# Designing a minibinder against a CBS domain protein

The target is a CBS domain-containing protein, or one domain of it, from an unclassified Roseateles bacterium. The binder is a helical protein of 86 residues.

Target sequence: MFTVYGLAGRVISGDIEQLARSEAVQSLARVRAAAAVGRGAEVAGAALQRVQGGGSAPFGGLPAGVRQALARYEEAPSREQPLSLVRAVMSSPAFCLPLQMSIDEAWQALQQRGLSQAPVLGTDGHPVGLLLRGELLPPSLMGSPDLPNPWHWQHLLTEMVQQHMLSPVPCASPQTPLRQLARLLLDLHLPGLPVLDEAGVLVGFVSRSDLLKAVAHDPPLDLWG

Starting binder: SDKREELIEKFYEEFKSAKQKEKILGLKTFIYIFEFKIENFDLPDELKKKMKKNNKKTKKAIKNGEDLDEYFYESLELFFELIASQ

The predicted pose of the binder on its target:
Amino acid sequence: MFTVYGLAGRVISGDIEQLARSEAVQSLARVRAAAAVGRGAEVAGAALQRVQGGGSAPFGGLPAGVRQALARYEEAPSREQPLSLVRAVMSSPAFCLPLQMSIDEAWQALQQRGLSQAPVLGTDGHPVGLLLRGELLPPSLMGSPDLPNPWHWQHLLTEMVQQHMLSPVPCASPQTPLRQLARLLLDLHLPGLPVLDEAGVLVGFVSRSDLLKAVAHDPPLDLWG
Amino acid sequence: SDKREELIEKFYEEFKSAKQKEKILGLKTFIYIFEFKIENFDLPDELKKKMKKNNKKTKKAIKNGEDLDEYFYESLELFFELIASQ
């Protein structure tokens, strides 16, 4: 089960196939694919690992071995895995941001907590977006030879979270199969997704780090010897 | 290069003519860039040390209400050093 909330309320609720066909997710996928290409082109000469945005490579920012292991979890002949549900790996409680917080304030809040991202709550208390700290920085400030005026970049800091968040984003449930969440993170080039209960209340968050920990502790078994 | 020095002087003159609130935001831009680069990239240890020291000094200067012009100039020079290292 996945749910998408926009600023005006719930947009869709359904399984991963219904979600993938939705205009909200298809539009997000186009935005993320374009952003991943742009980041890859601008970072290629100075690229380093560990940027959660995943834009420096078409692989969604995860190491290739981890991506292959996650893909193997999705393959049909595997026996049921012990860490099969989102609730087993999600971080709880999840830190979240209001729409009207400035980027300056949001950056400080995330940096102080050691977070690279957070869900953004709408006025109804539902997650309506995702703020990605690393994607707030212009690519030119990340090592591009065509430098903008860095003095003029300071206007970003006075702008609001809702102006720079990804919106809308899909939200999982604690009962969502972990493989389905992993598929969405890879396909949408996202570093994480919010987790909601049945009432649409934010109850957790799953990041790529959470997935890496799950894969490291319970790697796929080869039952075909 | 001469173009790089020209850009530094241009940005510095723009900064000097700004209001204090705008100066603080301009310096925070460098603070956040340096924090992000230190946290997420494998940089030479000497460069990381300079960036951490610069951030500490600049944060203190902002808090104390100091004249920010020299801190901007130093931050801008360090930013170009960072770019050159990549």

The target's site includes a helical face carrying D104, W107, Q108 and Q111, a stretch from R133 to M142, and a loop leading into the helix that holds P150, W151, W153 and L157. Binder helix 2 lies across it, assisted by helices 1 and 4.

Every structure and binding effect described here is a computer prediction, with no measurement behind it. Mutations are always in the binder, and each mutant is compared with the parent, the best design so far.

## 1. E14Q and Y32M

Problem: What happens when helix 1 loses a charge through E14Q and helix 2 loses a ring through Y32M?

Solution: Predicted affinity is lower, and the starting design remains the parent. Binder E14 hydrogen-bonds to target N149, whereas Q14 only grazes target W151. Methionine keeps tyrosine's contact with target W107 and L157 and adds L137, but gives up Q108 and the hydrogen bond to D104. Either mutation could be responsible.

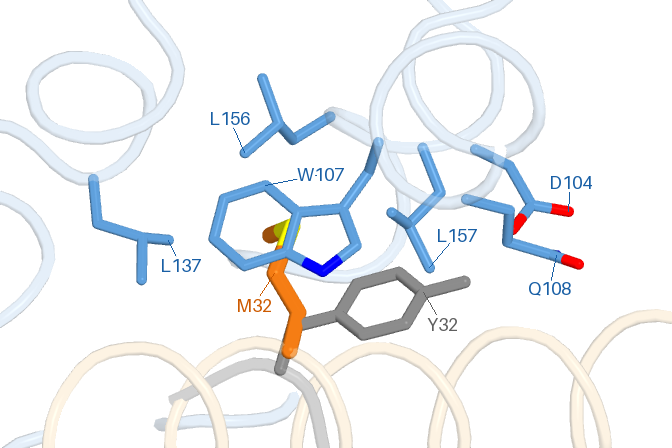
Y32M near target D104, W107 and L157, with the old side chain gray, the new one orange and target residues blue. Each close-up shows one of several predicted models, with close polar atoms joined by dashes; the text goes by what most predictions agree on, which may be fewer bonds.

## 2. F30W and K37E

Problem: How does helix 2 respond to a larger ring, F30W, and a reversed charge, K37E?

Solution: The pair lowers predicted affinity. Tryptophan meets target P150 just as phenylalanine does. Glutamate trades lysine's contact with target M142 for a salt bridge to target R39, so a new charge pair does not guarantee a better design.

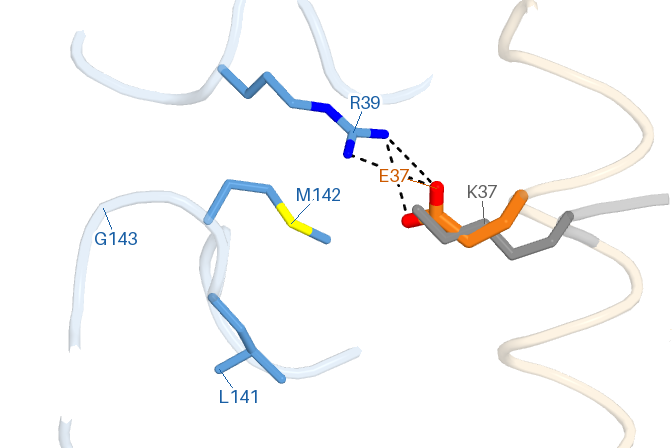
K37E with target R39 and M142.

## 3. T29L

Problem: What does T29L do in helix 2?

Solution: Predicted affinity is higher, and T29L is carried forward. Threonine touches target W153, while leucine also reaches P150 and L157. A longer nonpolar side chain probably fills this greasy patch better. Elsewhere, binder I33 gains target P150, binder E22 swaps side-chain packing for a backbone hydrogen bond with target W151, and binder E14 releases target N149.

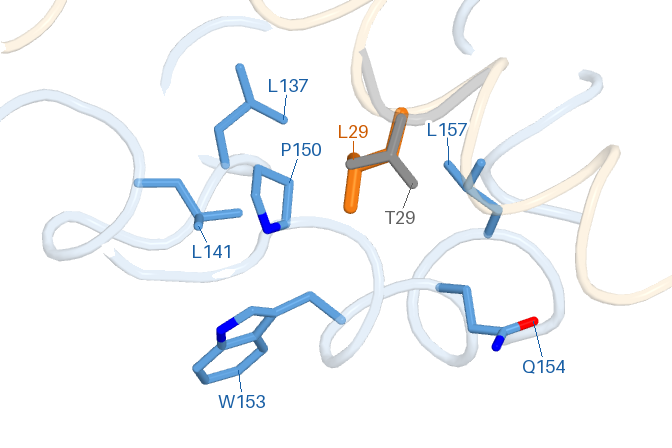
T29L among target P150, W153 and L157.

## 4. L7F and K37R

Problem: What follows from L7F in helix 1 together with K37R in helix 2?

Solution: This mutant has lower predicted affinity. Phenylalanine extends leucine's contact with target L147 to P148 and N149. Arginine moves lysine's hydrogen bond from the backbone of target M142 to that of L141. Meanwhile, binder L29 and I33 lose target L157 and L137, respectively, which may outweigh the added loop contact.

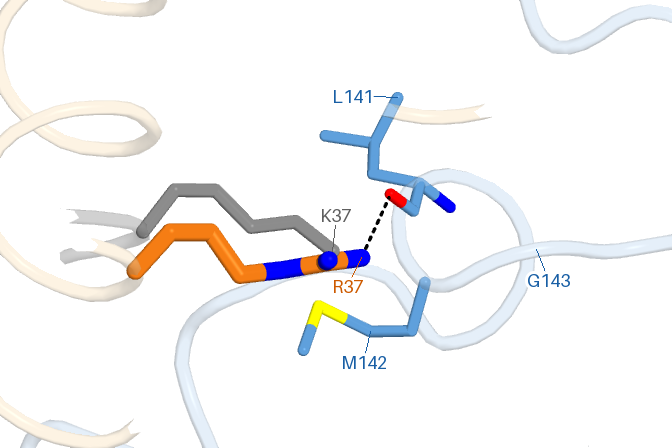
K37R beside target L141 and M142.

## 5. Y32M and E39D

Problem: How does Y32M fare alongside a shorter acid, E39D, in helix 2?

Solution: Predicted affinity is about the same, so the parent stays. Methionine lacks tyrosine's hydrogen bonds to target D104 and Q108 but still lies against W107 and L157. Aspartate preserves glutamate's hydrogen bond to target Q111 and salt bridge to R133. Nonpolar reach at 32 and negative charge at 39 may be enough here.

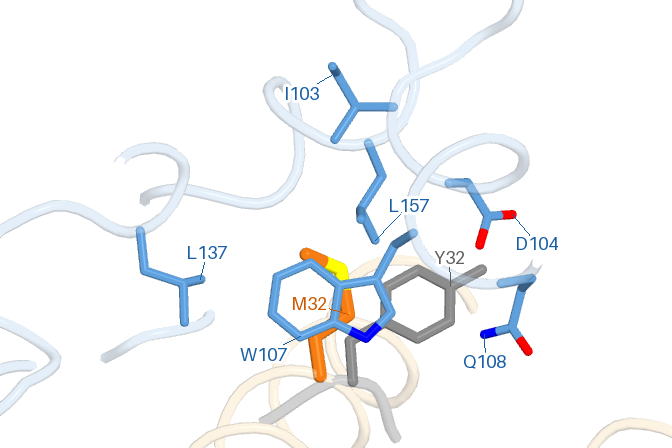
Y32M with target D104, W107, Q108 and L157.

## 6. K37R and I83L

Problem: What if K37R is paired with I83L in helix 4?

Solution: Predicted affinity hardly changes, and neither mutation is kept. Arginine reproduces lysine's hydrogen bond to the backbone of target M142. Isoleucine only brushes target S144 and L147, while leucine settles against L147 and P148. That closer fit brings no clear net benefit.

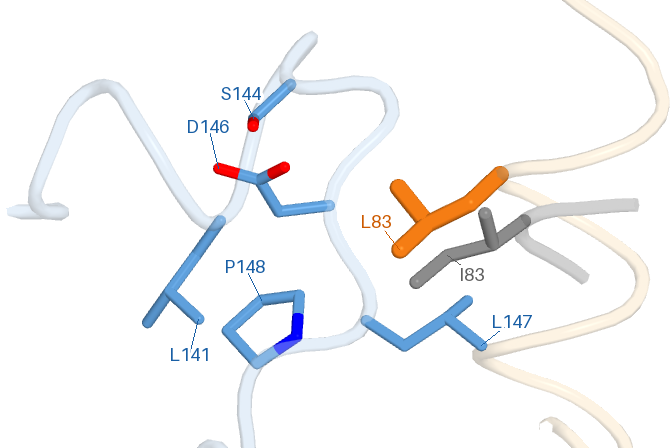
I83L near target S144, L147 and P148.

## 7. L29K and F72L

Problem: What is the effect of L29K in helix 2 with F72L in helix 4?

Solution: Predicted affinity is much lower, and the binder can no longer be placed reliably. In the parent, leucine sits among target P150, W153 and L157, and phenylalanine meets target W151. Burying a charge and removing a ring could each be costly, but there are no dependable new contacts to check.

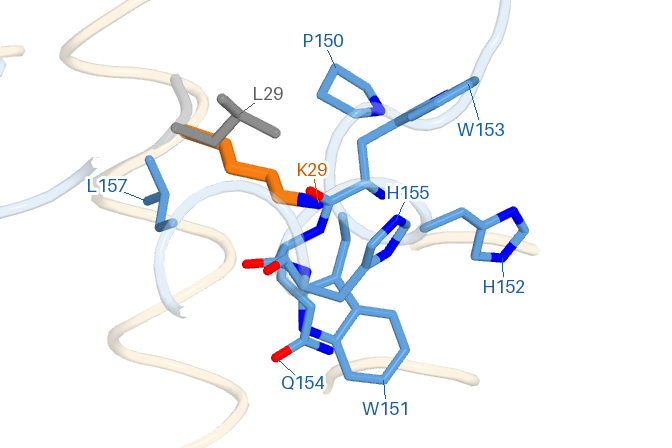
L29K laid onto the parent's pose, near target P150, W153 and L157.

## 8. E39R

Problem: What does the charge reversal E39R do in helix 2?

Solution: It leaves predicted affinity far lower. Glutamate hydrogen-bonds to target Q111 and pairs with target R133. Arginine instead puts a positive charge beside R133, probably turning attraction into repulsion. This fits the tolerance of aspartate in mutant 5.

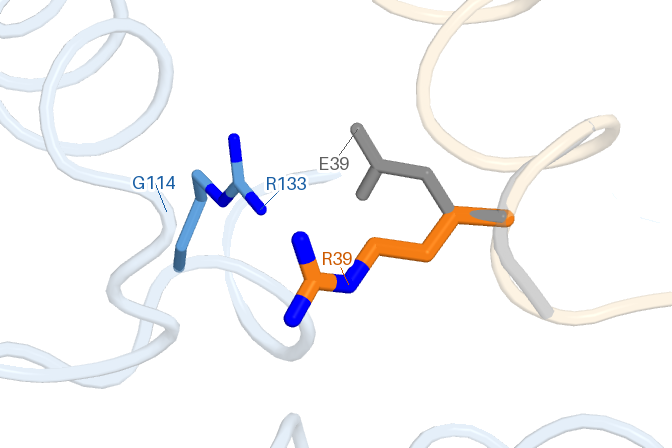
E39R near target G114 and R133, with the parent laid onto the mutant's pose.

## 9. K23A

Problem: What happens when K23A trims a side chain in helix 2?

Solution: Predicted affinity is much lower, with no trustworthy binding pose. The parent's lysine makes only glancing contact with target W151, so the contacts do not explain a loss this large.

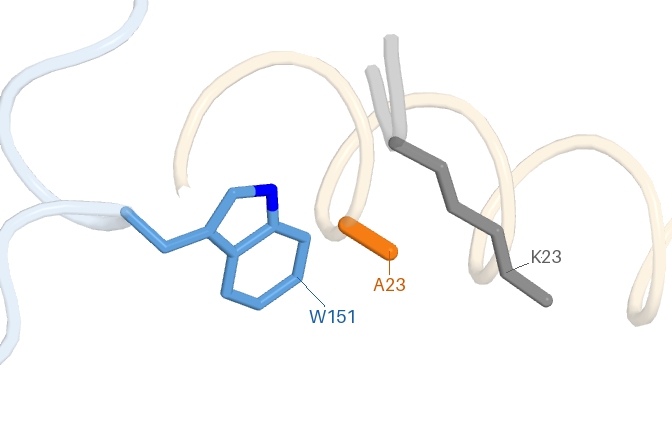
K23A laid onto the parent's pose, near target W151.

## 10. L29V and Y32A

Problem: How do two smaller side chains, L29V and Y32A, fare in helix 2?

Solution: Together they give far lower predicted affinity. Valine keeps target W153 and touches Q154, but misses leucine's partners P150 and L157. Alanine retains only target W107 and loses tyrosine's hydrogen bonds. The nonpolar surface probably ends up poorly covered, though each mutation's share is unknown.

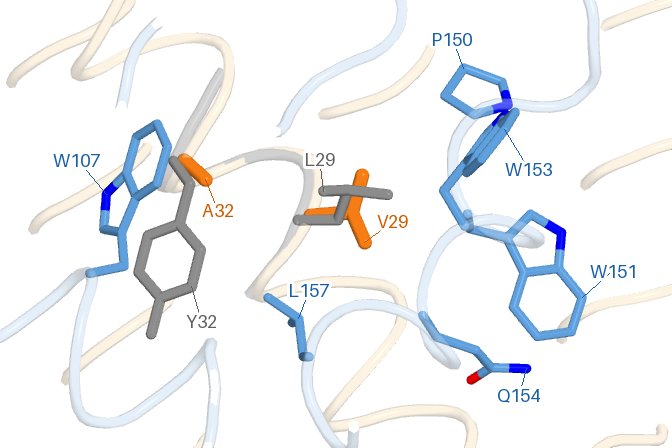
L29V and Y32A near target W107, W153 and L157, with the parent laid onto the mutant's pose.

## 11. Y32N

Problem: What does Y32N do on its own in helix 2?

Solution: Predicted affinity is much lower. Asparagine hydrogen-bonds to target W107 but loses tyrosine's contacts with D104, Q108 and L157. Since methionine is tolerated in mutant 5 without those hydrogen bonds, the likelier cause is lost size and nonpolar surface.

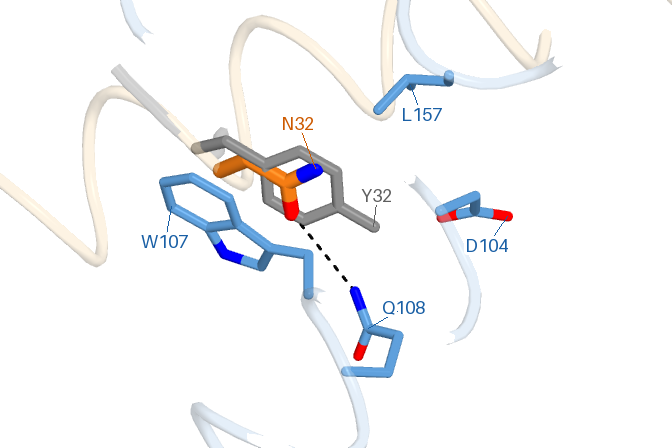
Y32N with target D104, W107, Q108 and L157.

## 12. Y32H and I33Y

Problem: What comes of the neighboring helix 2 mutations Y32H and I33Y?

Solution: The result is far lower predicted affinity. Histidine keeps target D104, W107 and L157 but loses Q108. The new tyrosine gives up isoleucine's contact with target P150, reaches M142 and hydrogen-bonds to the L141 backbone. A more polar ring at 32 or extra bulk at 33 could be the cause.

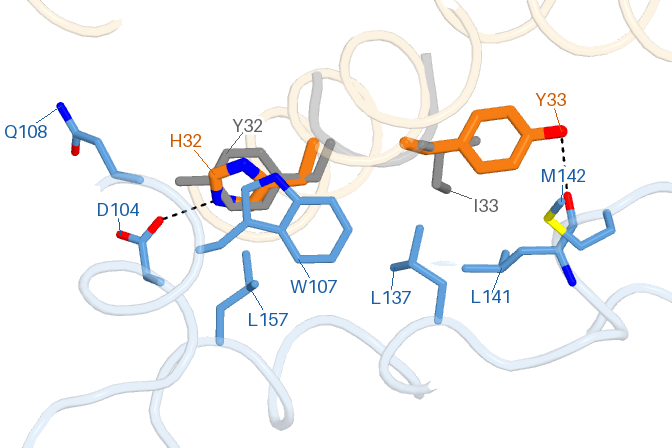
Y32H and I33Y with target D104, W107, L141 and M142.

## 13. L29Q

Problem: How does helix 2 take L29Q, a polar side chain of similar size?

Solution: Predicted affinity is lower. Glutamine still touches target P150 and W153 and adds hydrogen bonds to the backbone of P150 and Q154. However, it loses target L157, and binder I33 loses target L137 and P150. Hydrogen bonds seem a poor substitute for leucine's nonpolar fit.

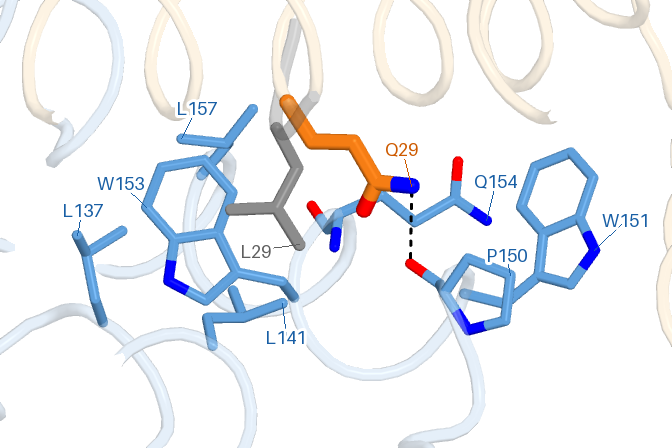
L29Q among target P150, W153, Q154 and L157.

## 14. A18R and F36M

Problem: What do A18R, in the loop after helix 1, and F36M, in helix 2, do together?

Solution: They yield lower predicted affinity. Arginine touches target W151 as alanine does, and methionine keeps phenylalanine's partners, target W107, G134, L137 and M142. The mutated residues' contacts offer no explanation, although binder E14, E22 and L29 lose interactions with target H152, W151 and L157, respectively.

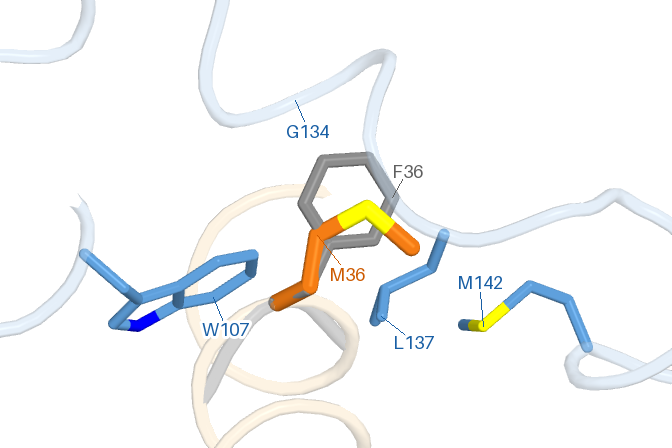
F36M near target W107, G134, L137 and M142, with the parent laid onto the mutant's pose.

## 15. L25R and F79Y

Problem: What results from L25R in helix 2 and F79Y in helix 4?

Solution: Predicted affinity is higher, and both mutations join T29L in the new parent. Arginine keeps leucine's contacts with target Q154, L157 and T158 and adds a hydrogen bond to Q154. Tyrosine keeps target P148 and P150 and replaces phenylalanine's packing against L141 with a hydrogen bond to its backbone. Each adds a polar bond while preserving most nonpolar contact, so either or both may help.

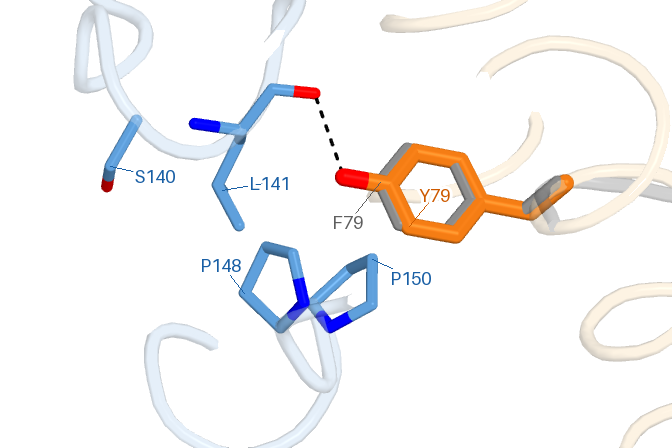
F79Y near target L141, P148 and P150, with the previous parent laid onto the mutant's pose.

## 16. F36M

Problem: What does F36M do alone in helix 2?

Solution: Predicted affinity is essentially unchanged, and the parent stays. Methionine covers target W107, G134 and M142 as phenylalanine does, suggesting that a ring is optional here. That casts suspicion on A18R in mutant 14, though the parents differ.

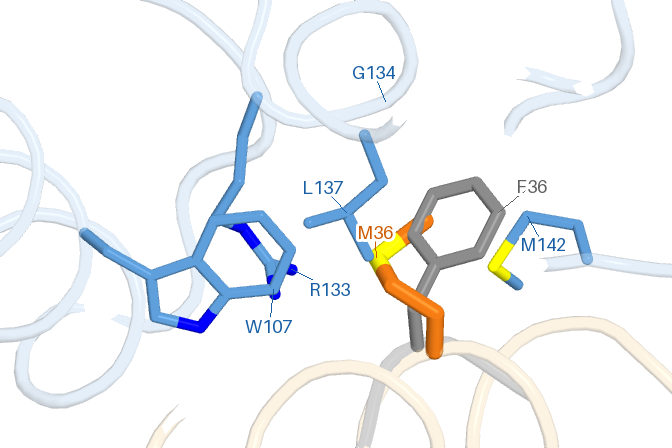
F36M with target W107, G134 and M142.

## 17. Y32R and K37R

Problem: How does helix 2 fare with the arginines Y32R and K37R?

Solution: This mutant's predicted affinity is much lower. Binder R32 forms a salt bridge with target D104 and keeps W107, but loses tyrosine's contacts with Q108 and L157. Binder R37 holds target M142 as lysine does. K37R is tolerated in mutant 6, making Y32R the likelier cause.

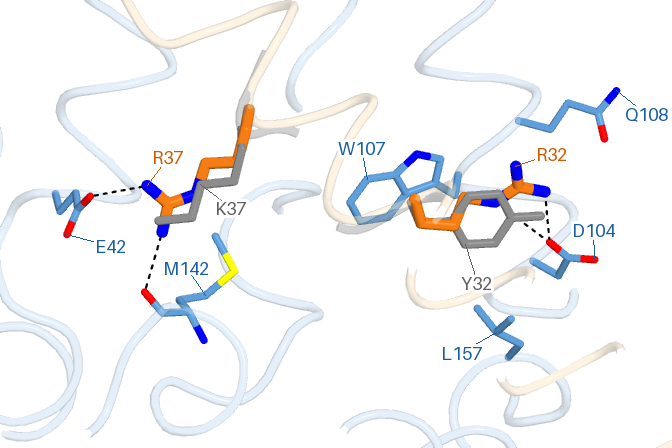
Y32R and K37R with target D104, W107, M142 and L157.

## 18. L29N and F80R

Problem: What happens with L29N in helix 2 and F80R in helix 4?

Solution: Predicted affinity is far lower, and the binder's position becomes uncertain. The parent's leucine contacts target P150, W153 and L157, and its phenylalanine contacts target L147. Both mutations put polar groups where nonpolar ones sit, so either could plausibly disrupt the fit.

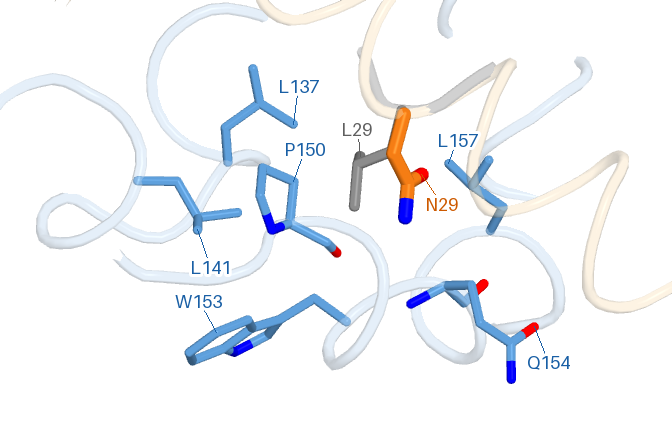
L29N laid onto the parent's pose, near target P150, W153 and L157.

## What this target wants from a binder

The best design is mutant 15, carrying L25R, T29L and F79Y. Its predicted affinity is far higher than the starting binder's, and its interface is modelled with confidence.

Final binder: SDKREELIEKFYEEFKSAKQKEKIRGLKLFIYIFEFKIENFDLPDELKKKMKKNNKKTKKAIKNGEDLDEYFYESLELYFELIASQ

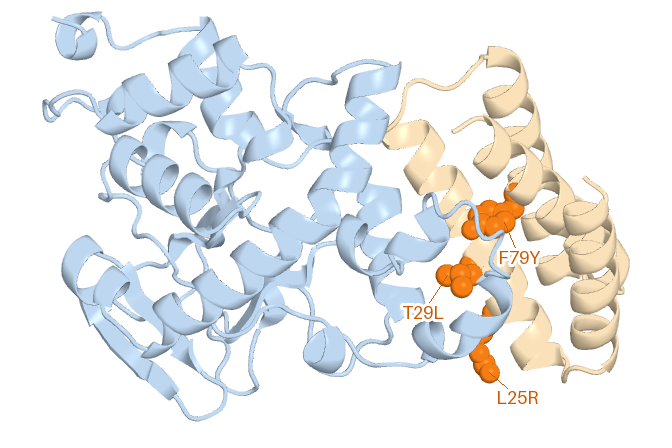
The final complex, with the target pale blue, the binder pale orange and the side chains changed from the start as orange spheres.

The predictions favor a nonpolar center on binder helix 2. Position 29 does best with leucine against target P150, W153 and L157. Position 32 suits a large, mostly nonpolar side chain spanning target W107 and L157, with tyrosine retained and methionine tolerated in one pairing. Position 36 accepts phenylalanine or methionine against target W107 and M142.

Around that center, the predictions favor an acid at binder position 39 facing target R133, and lysine or possibly arginine at 37 beside target M142. Binder R25 and Y79, tested only together, add hydrogen bonds to target Q154 and the L141 backbone while keeping nonpolar contact.

The changes to avoid, by these predictions, are small or strongly polar residues at binder positions 29 and 32, a positive charge at 39, and the unexplained K23A. A new hydrogen bond or salt bridge looks most promising when the existing nonpolar fit survives it.